# Designing a minibinder for the helical face of an Rrf2-family regulator

The target is a predicted transcriptional regulator of sulfate adenylyltransferase from Streptosporangiaceae, a member of the Rrf2 family of DNA-binding regulators; the sequence may be only one domain of it. The binder is a minibinder of 68 residues.

Target sequence: MRISARTQYALGAMLALAVADSPVHAERIAVTQDIPRRFCDNILLQLRRAGLIRSQRGPDGGYWLARPPGEIALADVIRVTEGAEQALRPFSPAAAPLAEIWDRLRSHEDALLSEITLADVVASRDRPNGGAASNGGPPADAPAGREVP

Starting design: NEHFIIFYDIFIKILEEIIEDLKNILKIFEKGASKESAKEFIKELKEIIREYEEEHEELEKRREEAEQ

Predicted starting complex, target first:
């Protein structure tokens, strides 16, 4: 499995939004996730166009998850940034018999990543099994952006 | 940095599972391989395994760096 720098930055951005109590501005996401600013804006646009995040302008705005973290799989994010319908052709025509093995490997990777949600990642950081309800979803009427440590 | 550790752990686990599966496939072909065409397939499969092992090592380095 090959995870591009773009995918790593997108996962970082999604995690930052998953743990936030309110909308987060792009500058704060870039600083807290160590994402080069020029990439951060483009990545957030890609995620928004894919329907994984939403945004609002203004001092009380920013970005937030379009669905609860338990409804967003890692595969959903990776599929957006790596392109789900791209055919991977790692072999020349002379090595075509290996192409089916590669297709099965990619399907297996996707299946494993589809079973892991952003909520699972958050729970692994904070507590072993966070079954309790929390205020994870940002409302449209969120307070002004918070200073990030 | 520290929040990336979880992603690296997930990816490392996935790579380890894939490497194990590929090595089990390799064992099957090595036990039954007596034909020249099977030898070429085994050679290419070993190269694929090496590429996954290199990616695994790279992710382990990134994970260790993220802890610092």

The site poses a mixed chemical problem. Much of it is greasy, with the target's L11, L15, L74, L98, I101, W102, L105, L112, L113 and V121 lying mostly on helices. Around them sit polar and charged groups: Q8, Q33, R89, H108, E109 and R125. A binder has to bury oily side chains against the first group without leaving the second unsatisfied. Structures and outcomes alike are computed here: every verdict on binding derives from interface scores on predicted complexes, not from an experiment.

The starting design has no reliable modelled pose, so its own contacts cannot be described. Each mutant below is compared with the working design, meaning the best one so far.

## 1. I18M

The edit replaces I18, on the binder's first helix, with methionine. The mutant is favored by the calculation and becomes the working design. What I18 touches beforehand is unknown. In the new model, M18 lies against the target's L105, H108 and E109. Methionine is longer than isoleucine and unbranched, which may help it cover this mixed patch.

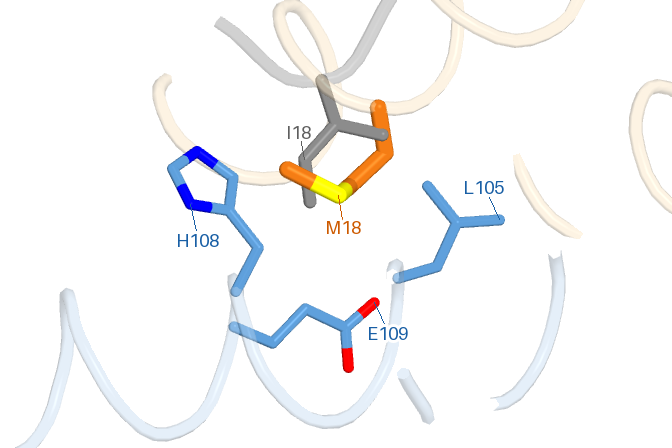
Close-up of I18M with target residues L105, H108 and E109; the old side chain is gray, the new one orange and the target blue. Throughout, dashed lines are the polar contacts of just the one model drawn; a bond that most other predictions lack is treated as absent in the text.

## 2. I6L/L45A

One edit falls on each helix: I6L on the first, L45A on the second. The mutant scores far below the working design, which stays unchanged. Before the edits, I6 rests on the target's V121 and S124, while L45 covers L98. The mutant has no dependable pose, so its new contacts are unknown. Alanine is much smaller than leucine and probably leaves L98 less well covered, but the two edits cannot be judged separately.

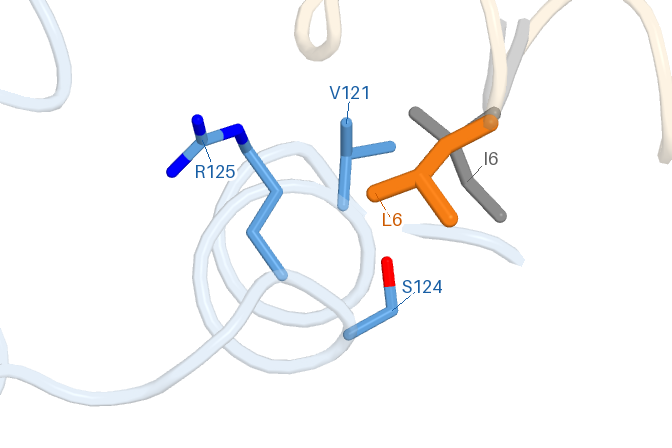
Close-up of I6L, laid onto the earlier design's pose, with target residues V121, S124 and R125.

## 3. I48L

This edit swaps one greasy residue for another of equal size on the second helix. By the model, the mutant is less likely to bind, and the working design is kept. I48 nestles among the target's R89, F91, L98 and W102. No trustworthy pose exists for L48. The two side chains differ only in where they branch, so shape may matter here, though the contacts cannot show it.

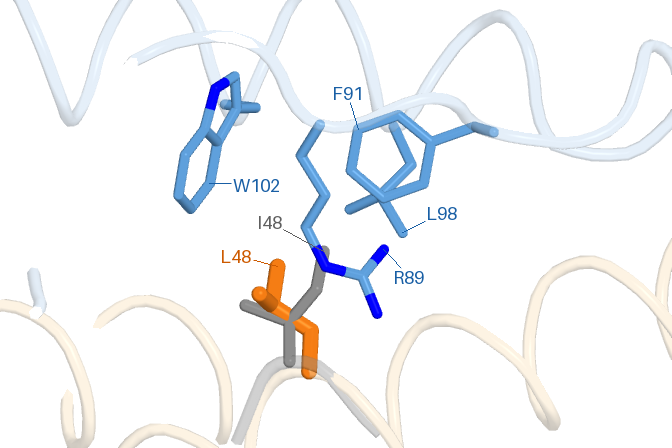
Close-up of I48L with target residues R89, F91, L98 and W102.

## 4. F7K/M18F

Both edits are on the first helix. The modelled interaction gets much weaker, so neither is carried forward. In the working design, F7 fills a greasy pocket formed by the target's L11, L15, L74 and V121, and M18 contacts L105, H108 and E109. The mutant's pose is too uncertain to read. A charged lysine is a poor match for an oily pocket, which likely contributes; the share due to M18F remains open.

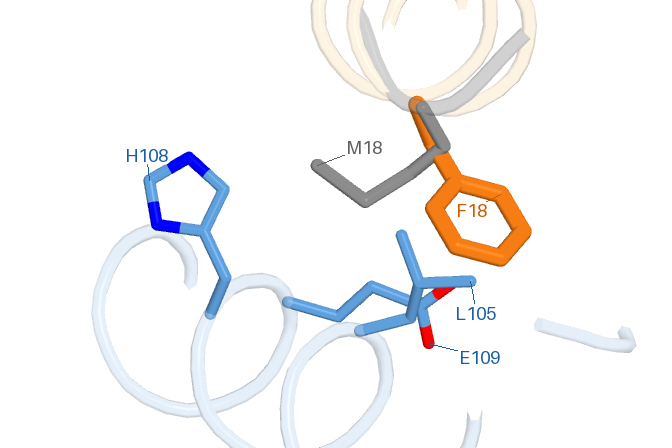
Close-up of M18F, laid onto the earlier design's pose, with target residues L105, H108 and E109.

## 5. I14F/I25L

Two more first-helix positions change together. The mutant is strongly disfavored by the calculation, and the working design stands. I14 sits against the target's M1, L112 and L113, and I25 against I101. Both replacements are hydrophobic, so lost greasiness is not the explanation. Phenylalanine's extra bulk may crowd the site at position 14, but there is no confident model to confirm this, nor any way to divide the effect.

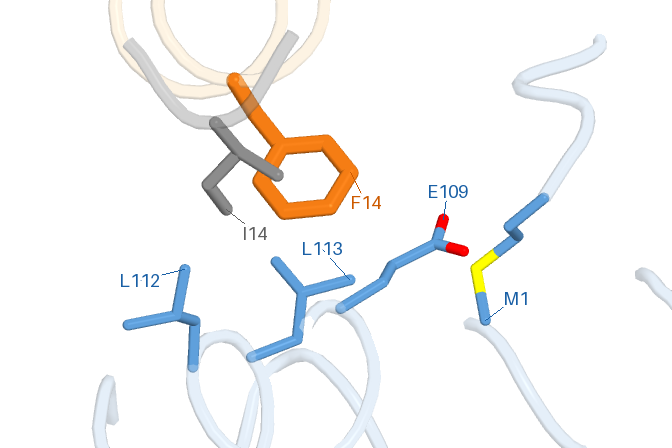
Close-up of I14F with target residues M1, E109, L112 and L113.

## 6. I25L/E47W

I25L returns, now paired with E47W on the second helix. This mutant scores below the working design and is set aside. I25 again starts on the target's I101, while E47 makes only marginal contact with R89. Where L25 and W47 settle is not reliably modelled. Tryptophan removes a negative charge near an arginine, a plausible cost, but I25L could equally be responsible.

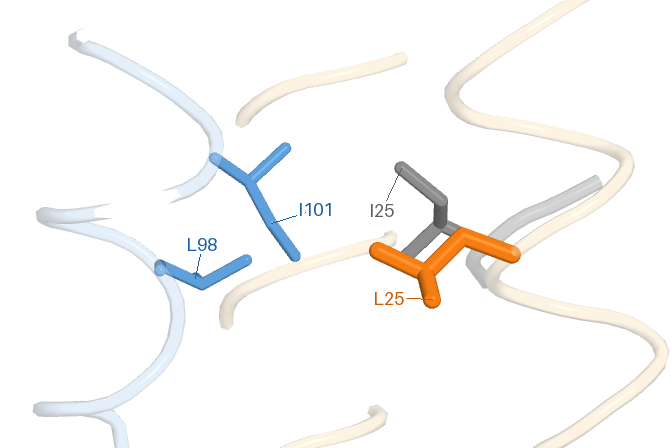
Close-up of I25L with target residues L98 and I101.

## 7. S37E

S37, near the beginning of the second helix, becomes glutamate. The edit is predicted to be helpful, and E37 enters the working design. The serine grazes the target's A94; the glutamate has no lasting contact with the target at all. Elsewhere, the binder's F4 loses its contact with G12. Nothing in these contacts explains the gain.

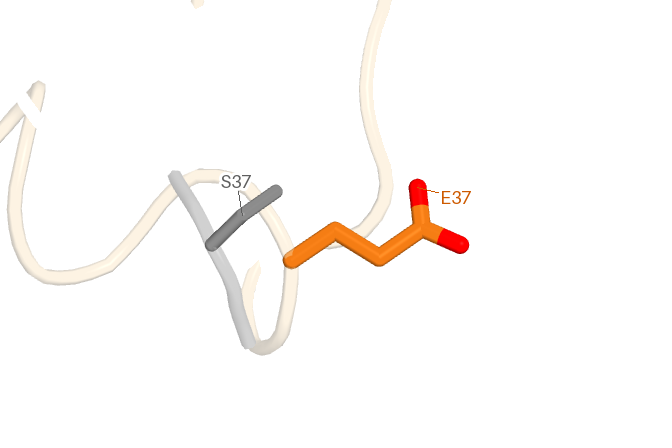
Close-up of S37E, where no target residue is close enough to be drawn.

## 8. H3Y/F7W

Near the start of the first helix, two aromatic residues replace a histidine and a phenylalanine. The result is a mutant much less likely to bind, by the model, and the working design does not change. H3 lies on the target's L15; F7 occupies the pocket of L11, L15 and V121. The new pose is unreliable. Tryptophan is larger than phenylalanine and may overfill that pocket, although H3Y cannot be excluded as a cause.

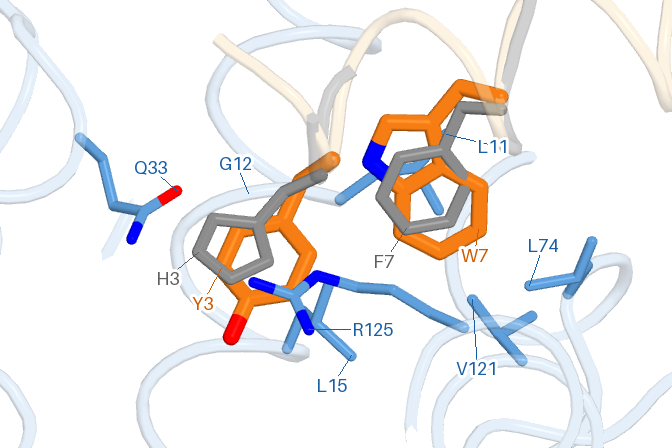
Close-up of H3Y and F7W with target residues L11, G12, L15, Q33, L74, V121 and R125.

## 9. H3D/I6P

Here H3 becomes aspartate and I6 becomes proline. The mutant scores above the working design and replaces it. H3 had rested on the target's L15; D3 forms a salt bridge with R125. I6 had touched V121, whereas P6 sits against R125. N1 gains a hydrogen bond to Q33, and Y52 reaches M1 and L105. In exchange, the binder's Y8, E44 and L59 lose contacts with Q8, F91 and I3. Pairing an acid with R125 is a likely benefit, but the edits arrive together and proline's part is unresolved.

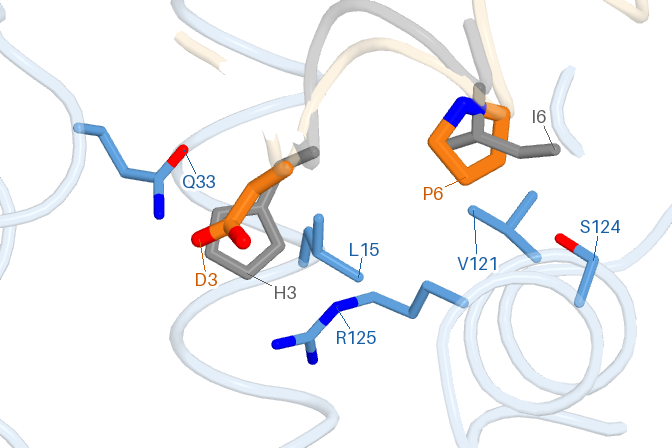
Close-up of H3D and I6P with target residues L15, Q33, V121, S124 and R125.

## 10. M18H/E51W

One edit is on each helix. The calculation disfavors the mutant, so M18 and E51 remain. H18 still touches the target's L105 and E109, even gaining a hydrogen bond to E109, but leaves H108. E51 gives up a salt bridge with R89; in its place, W51 packs against M1, R2 and W102. E55 forms a new salt bridge with R2, while Y52 loses its packing on M1 and E109. Losing the charge pair with R89 may outweigh the added greasy contact, though M18H is not separated from it.

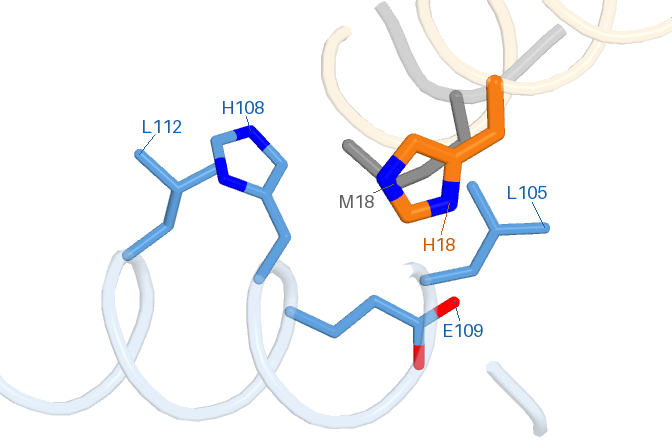
Close-up of M18H with target residues L105, H108, E109 and L112.

## 11. I14M

Tested alone, this edit is predicted to be harmful, and I14 stays. Yet M14 keeps all of isoleucine's partners on the target, M1, L112 and L113, and adds E109. Elsewhere, the binder's E44 gains packing on F91 and L15 loses its contact with M1. The contacts at position 14 therefore do not explain the drop; more contacts do not guarantee a better score.

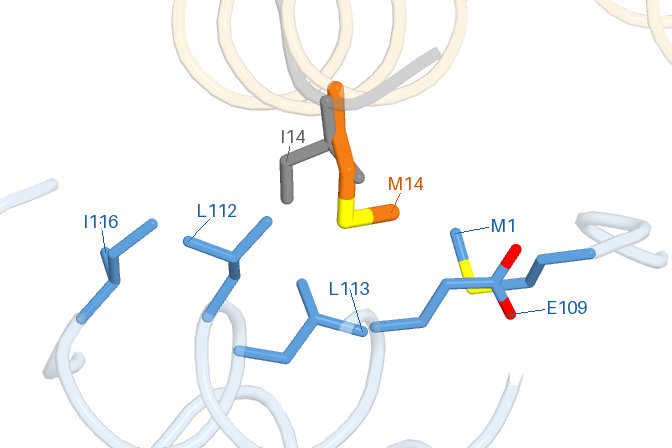
Close-up of I14M with target residues M1, E109, L112, L113 and I116.

## 12. P6I/I10W

P6I restores the original isoleucine, and I10W places a large aromatic ring one turn further along the first helix. Together they make the modelled interaction far weaker, and the working design is retained. I6 recovers the target's V121 and S124 while keeping R125. I10 had covered L74 and I116, but W10 keeps only I116. Y52 also loses its packing on M1 and L105. Tryptophan's bulk may suit this spot badly, but the return of I6 is tangled up with it.

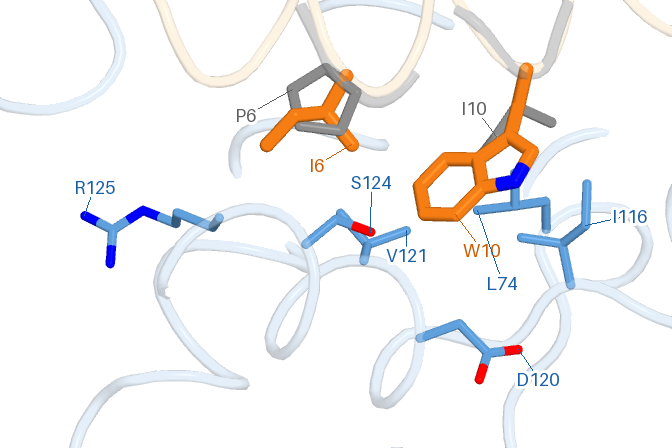
Close-up of P6I and I10W with target residues L74, I116, D120, V121, S124 and R125.

## 13. F7L/F11M

Two phenylalanines on the first helix give way to flexible aliphatic side chains. The mutant falls far below the working design, which keeps both rings. F7 packs into the target's L11, L15, L74 and V121; F11 meets M1, I3, L11, I78 and L113. The mutant lacks a confident pose. Since the replacements are still hydrophobic, the loss of broad aromatic surface is a reasonable suspect, with no way to say which ring matters more.

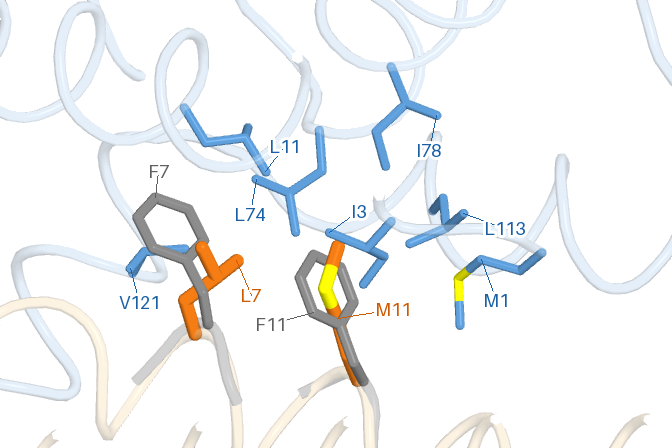
Close-up of F7L and F11M with target residues M1, I3, L11, L74, I78, L113 and V121.

## 14. F4D

A single edit puts an acid where a phenylalanine was. It is predicted to be very harmful, so F4 is kept. F4 packs on the target's Q8, L11 and G12, and D4 has no steady contact there. The first helix also loses N1's hydrogen bond to Q33 and P6's contact with R125, and Y52 loses its hydrogen bond to the backbone of M1. A small charged group probably cannot replace a greasy one beside L11.

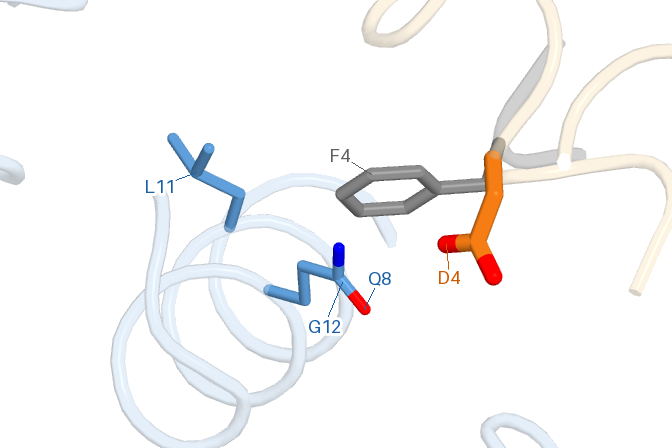
Close-up of F4D with target residues Q8, L11 and G12.

## 15. L22H

L22, further along the first helix, becomes histidine. The mutant scores below the working design, and L22 remains. Both side chains pack on the target's L105. Nearby, E17 gains contacts with H108 and L112, and D21 a hydrogen bond to H108, but M18 loses L105 and H108. A more polar side chain against a leucine is a likely handicap.

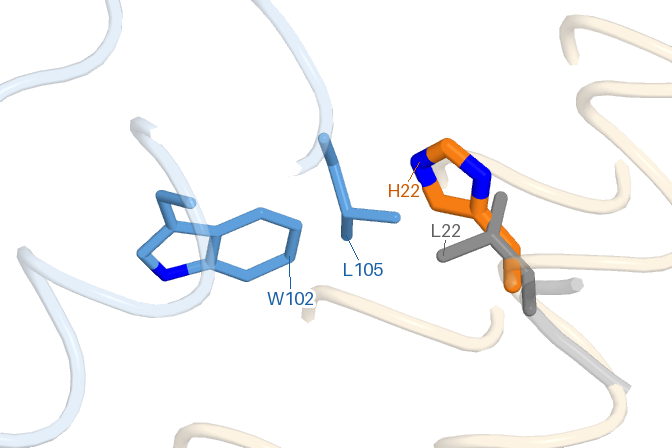
Close-up of L22H with target residues W102 and L105.

## 16. F4M/L22I

These edits revisit two positions with hydrophobic replacements. The mutant is more likely to bind, by the model, and becomes the working design. M4 retains the target's Q8 but not L11 or G12, while I22 still packs on L105. N1 and Y8 gain packing on Q33 and Q8, and I25 shifts from I101 to L105. P6 loses R125, and M18 loses H108. This balance does not clearly explain the improvement, and neither edit can claim it alone.

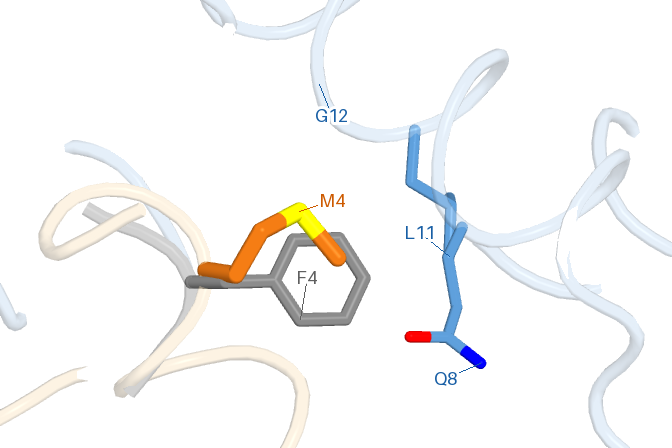
Close-up of F4M with target residues Q8, L11 and G12.

## 17. I14H

Position 14 now receives histidine. The calculation disfavors it, and I14 is kept. H14 stays on the target's M1 and gains packing and a hydrogen bond with E109, but gives up L112 and L113; Y52 also loses its own hydrogen bond to E109. Exchanging greasy contact for a polar one seems a poor bargain here.

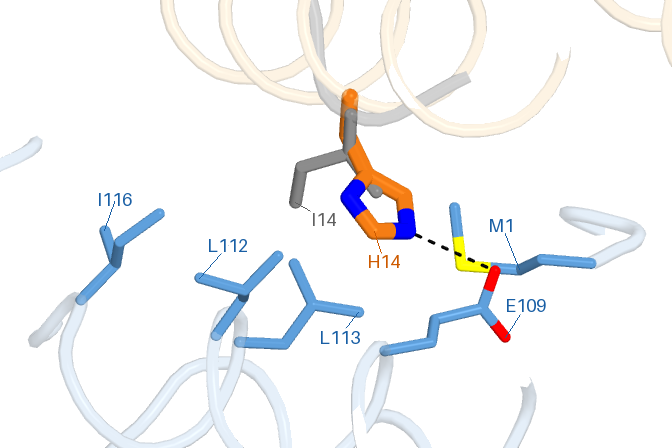
Close-up of I14H with target residues M1, E109, L112, L113 and I116.

## 18. E51Q

This edit removes the charge from E51 while nearly preserving its size. The modelled interaction gets weaker, and E51 stays. E51 forms a salt bridge with the target's R89, which Q51 only just touches. I25 regains I101, but N1, Y8 and I48 lose packing on Q33, Q8 and R89. The missing negative charge is the likeliest reason.

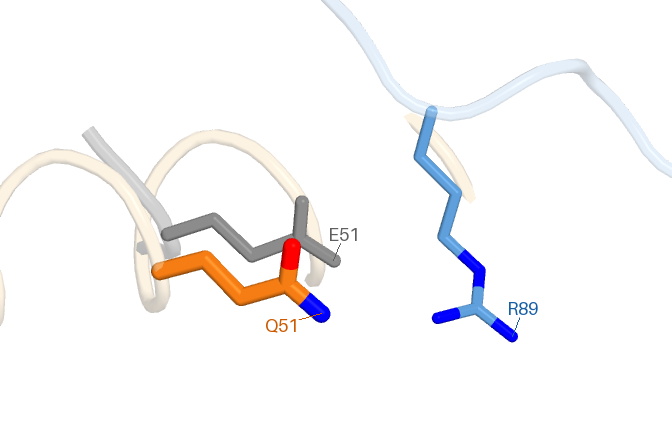
Close-up of E51Q with target residue R89.

## The final design and what this target wants

The best design overall is the F4M/L22I mutant, which also carries I18M, S37E, H3D and I6P. It scores far above the starting design, and its predicted interface is confident.

Final design: NEDMIPFYDIFIKILEEMIEDIKNILKIFEKGASKEEAKEFIKELKEIIREYEEEHEELEKRREEAEQ

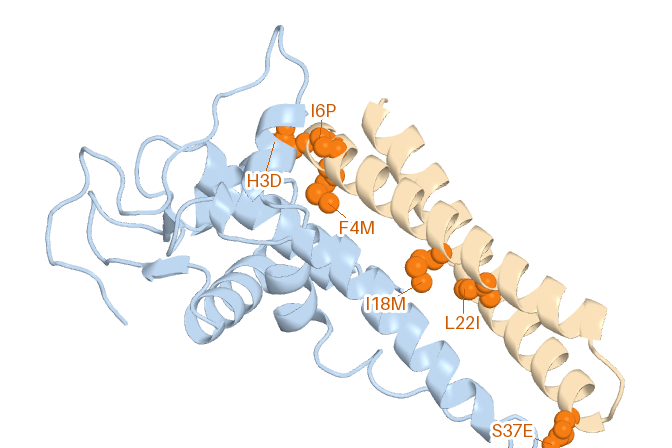
The whole final complex, with the target pale blue, the binder pale orange and the side chains that differ from the start shown as orange spheres.

The predictions favor a greasy stripe along the binder's first helix. F7 and F11 fill the pockets around the target's L11, L15, L74, I78 and L113, and phenylalanine is the safest choice at both: every mutant that alters F7 does much worse, though always with a second edit present. Position 14 wants isoleucine. Methionine and histidine each fail there alone, and phenylalanine fails in company. Position 10 is best left as isoleucine, facing L74 and I116, with the same caution about paired edits.

Position 4 should stay hydrophobic: methionine is accepted alongside L22I, but aspartate alone is strongly disfavored. Position 22 needs an aliphatic side chain against L105, not histidine. At position 18, methionine is the best choice found, beside L105 and E109.

Charge belongs at the rim, opposite its partner. E51 should keep its acid for R89, since even glutamine costs predicted binding. D3 pairs with R125 and is worth keeping, although its benefit is not separated from that of P6. On the second helix, I48 is preferred to leucine among R89, F91 and W102, and L45 is best kept over L98. E37 helps in the model for reasons its contacts do not reveal.

What to avoid, then, is charge or polarity in the greasy stripe, loss of the acid facing R89, and the assumption that a larger side chain or an extra contact must improve the fit.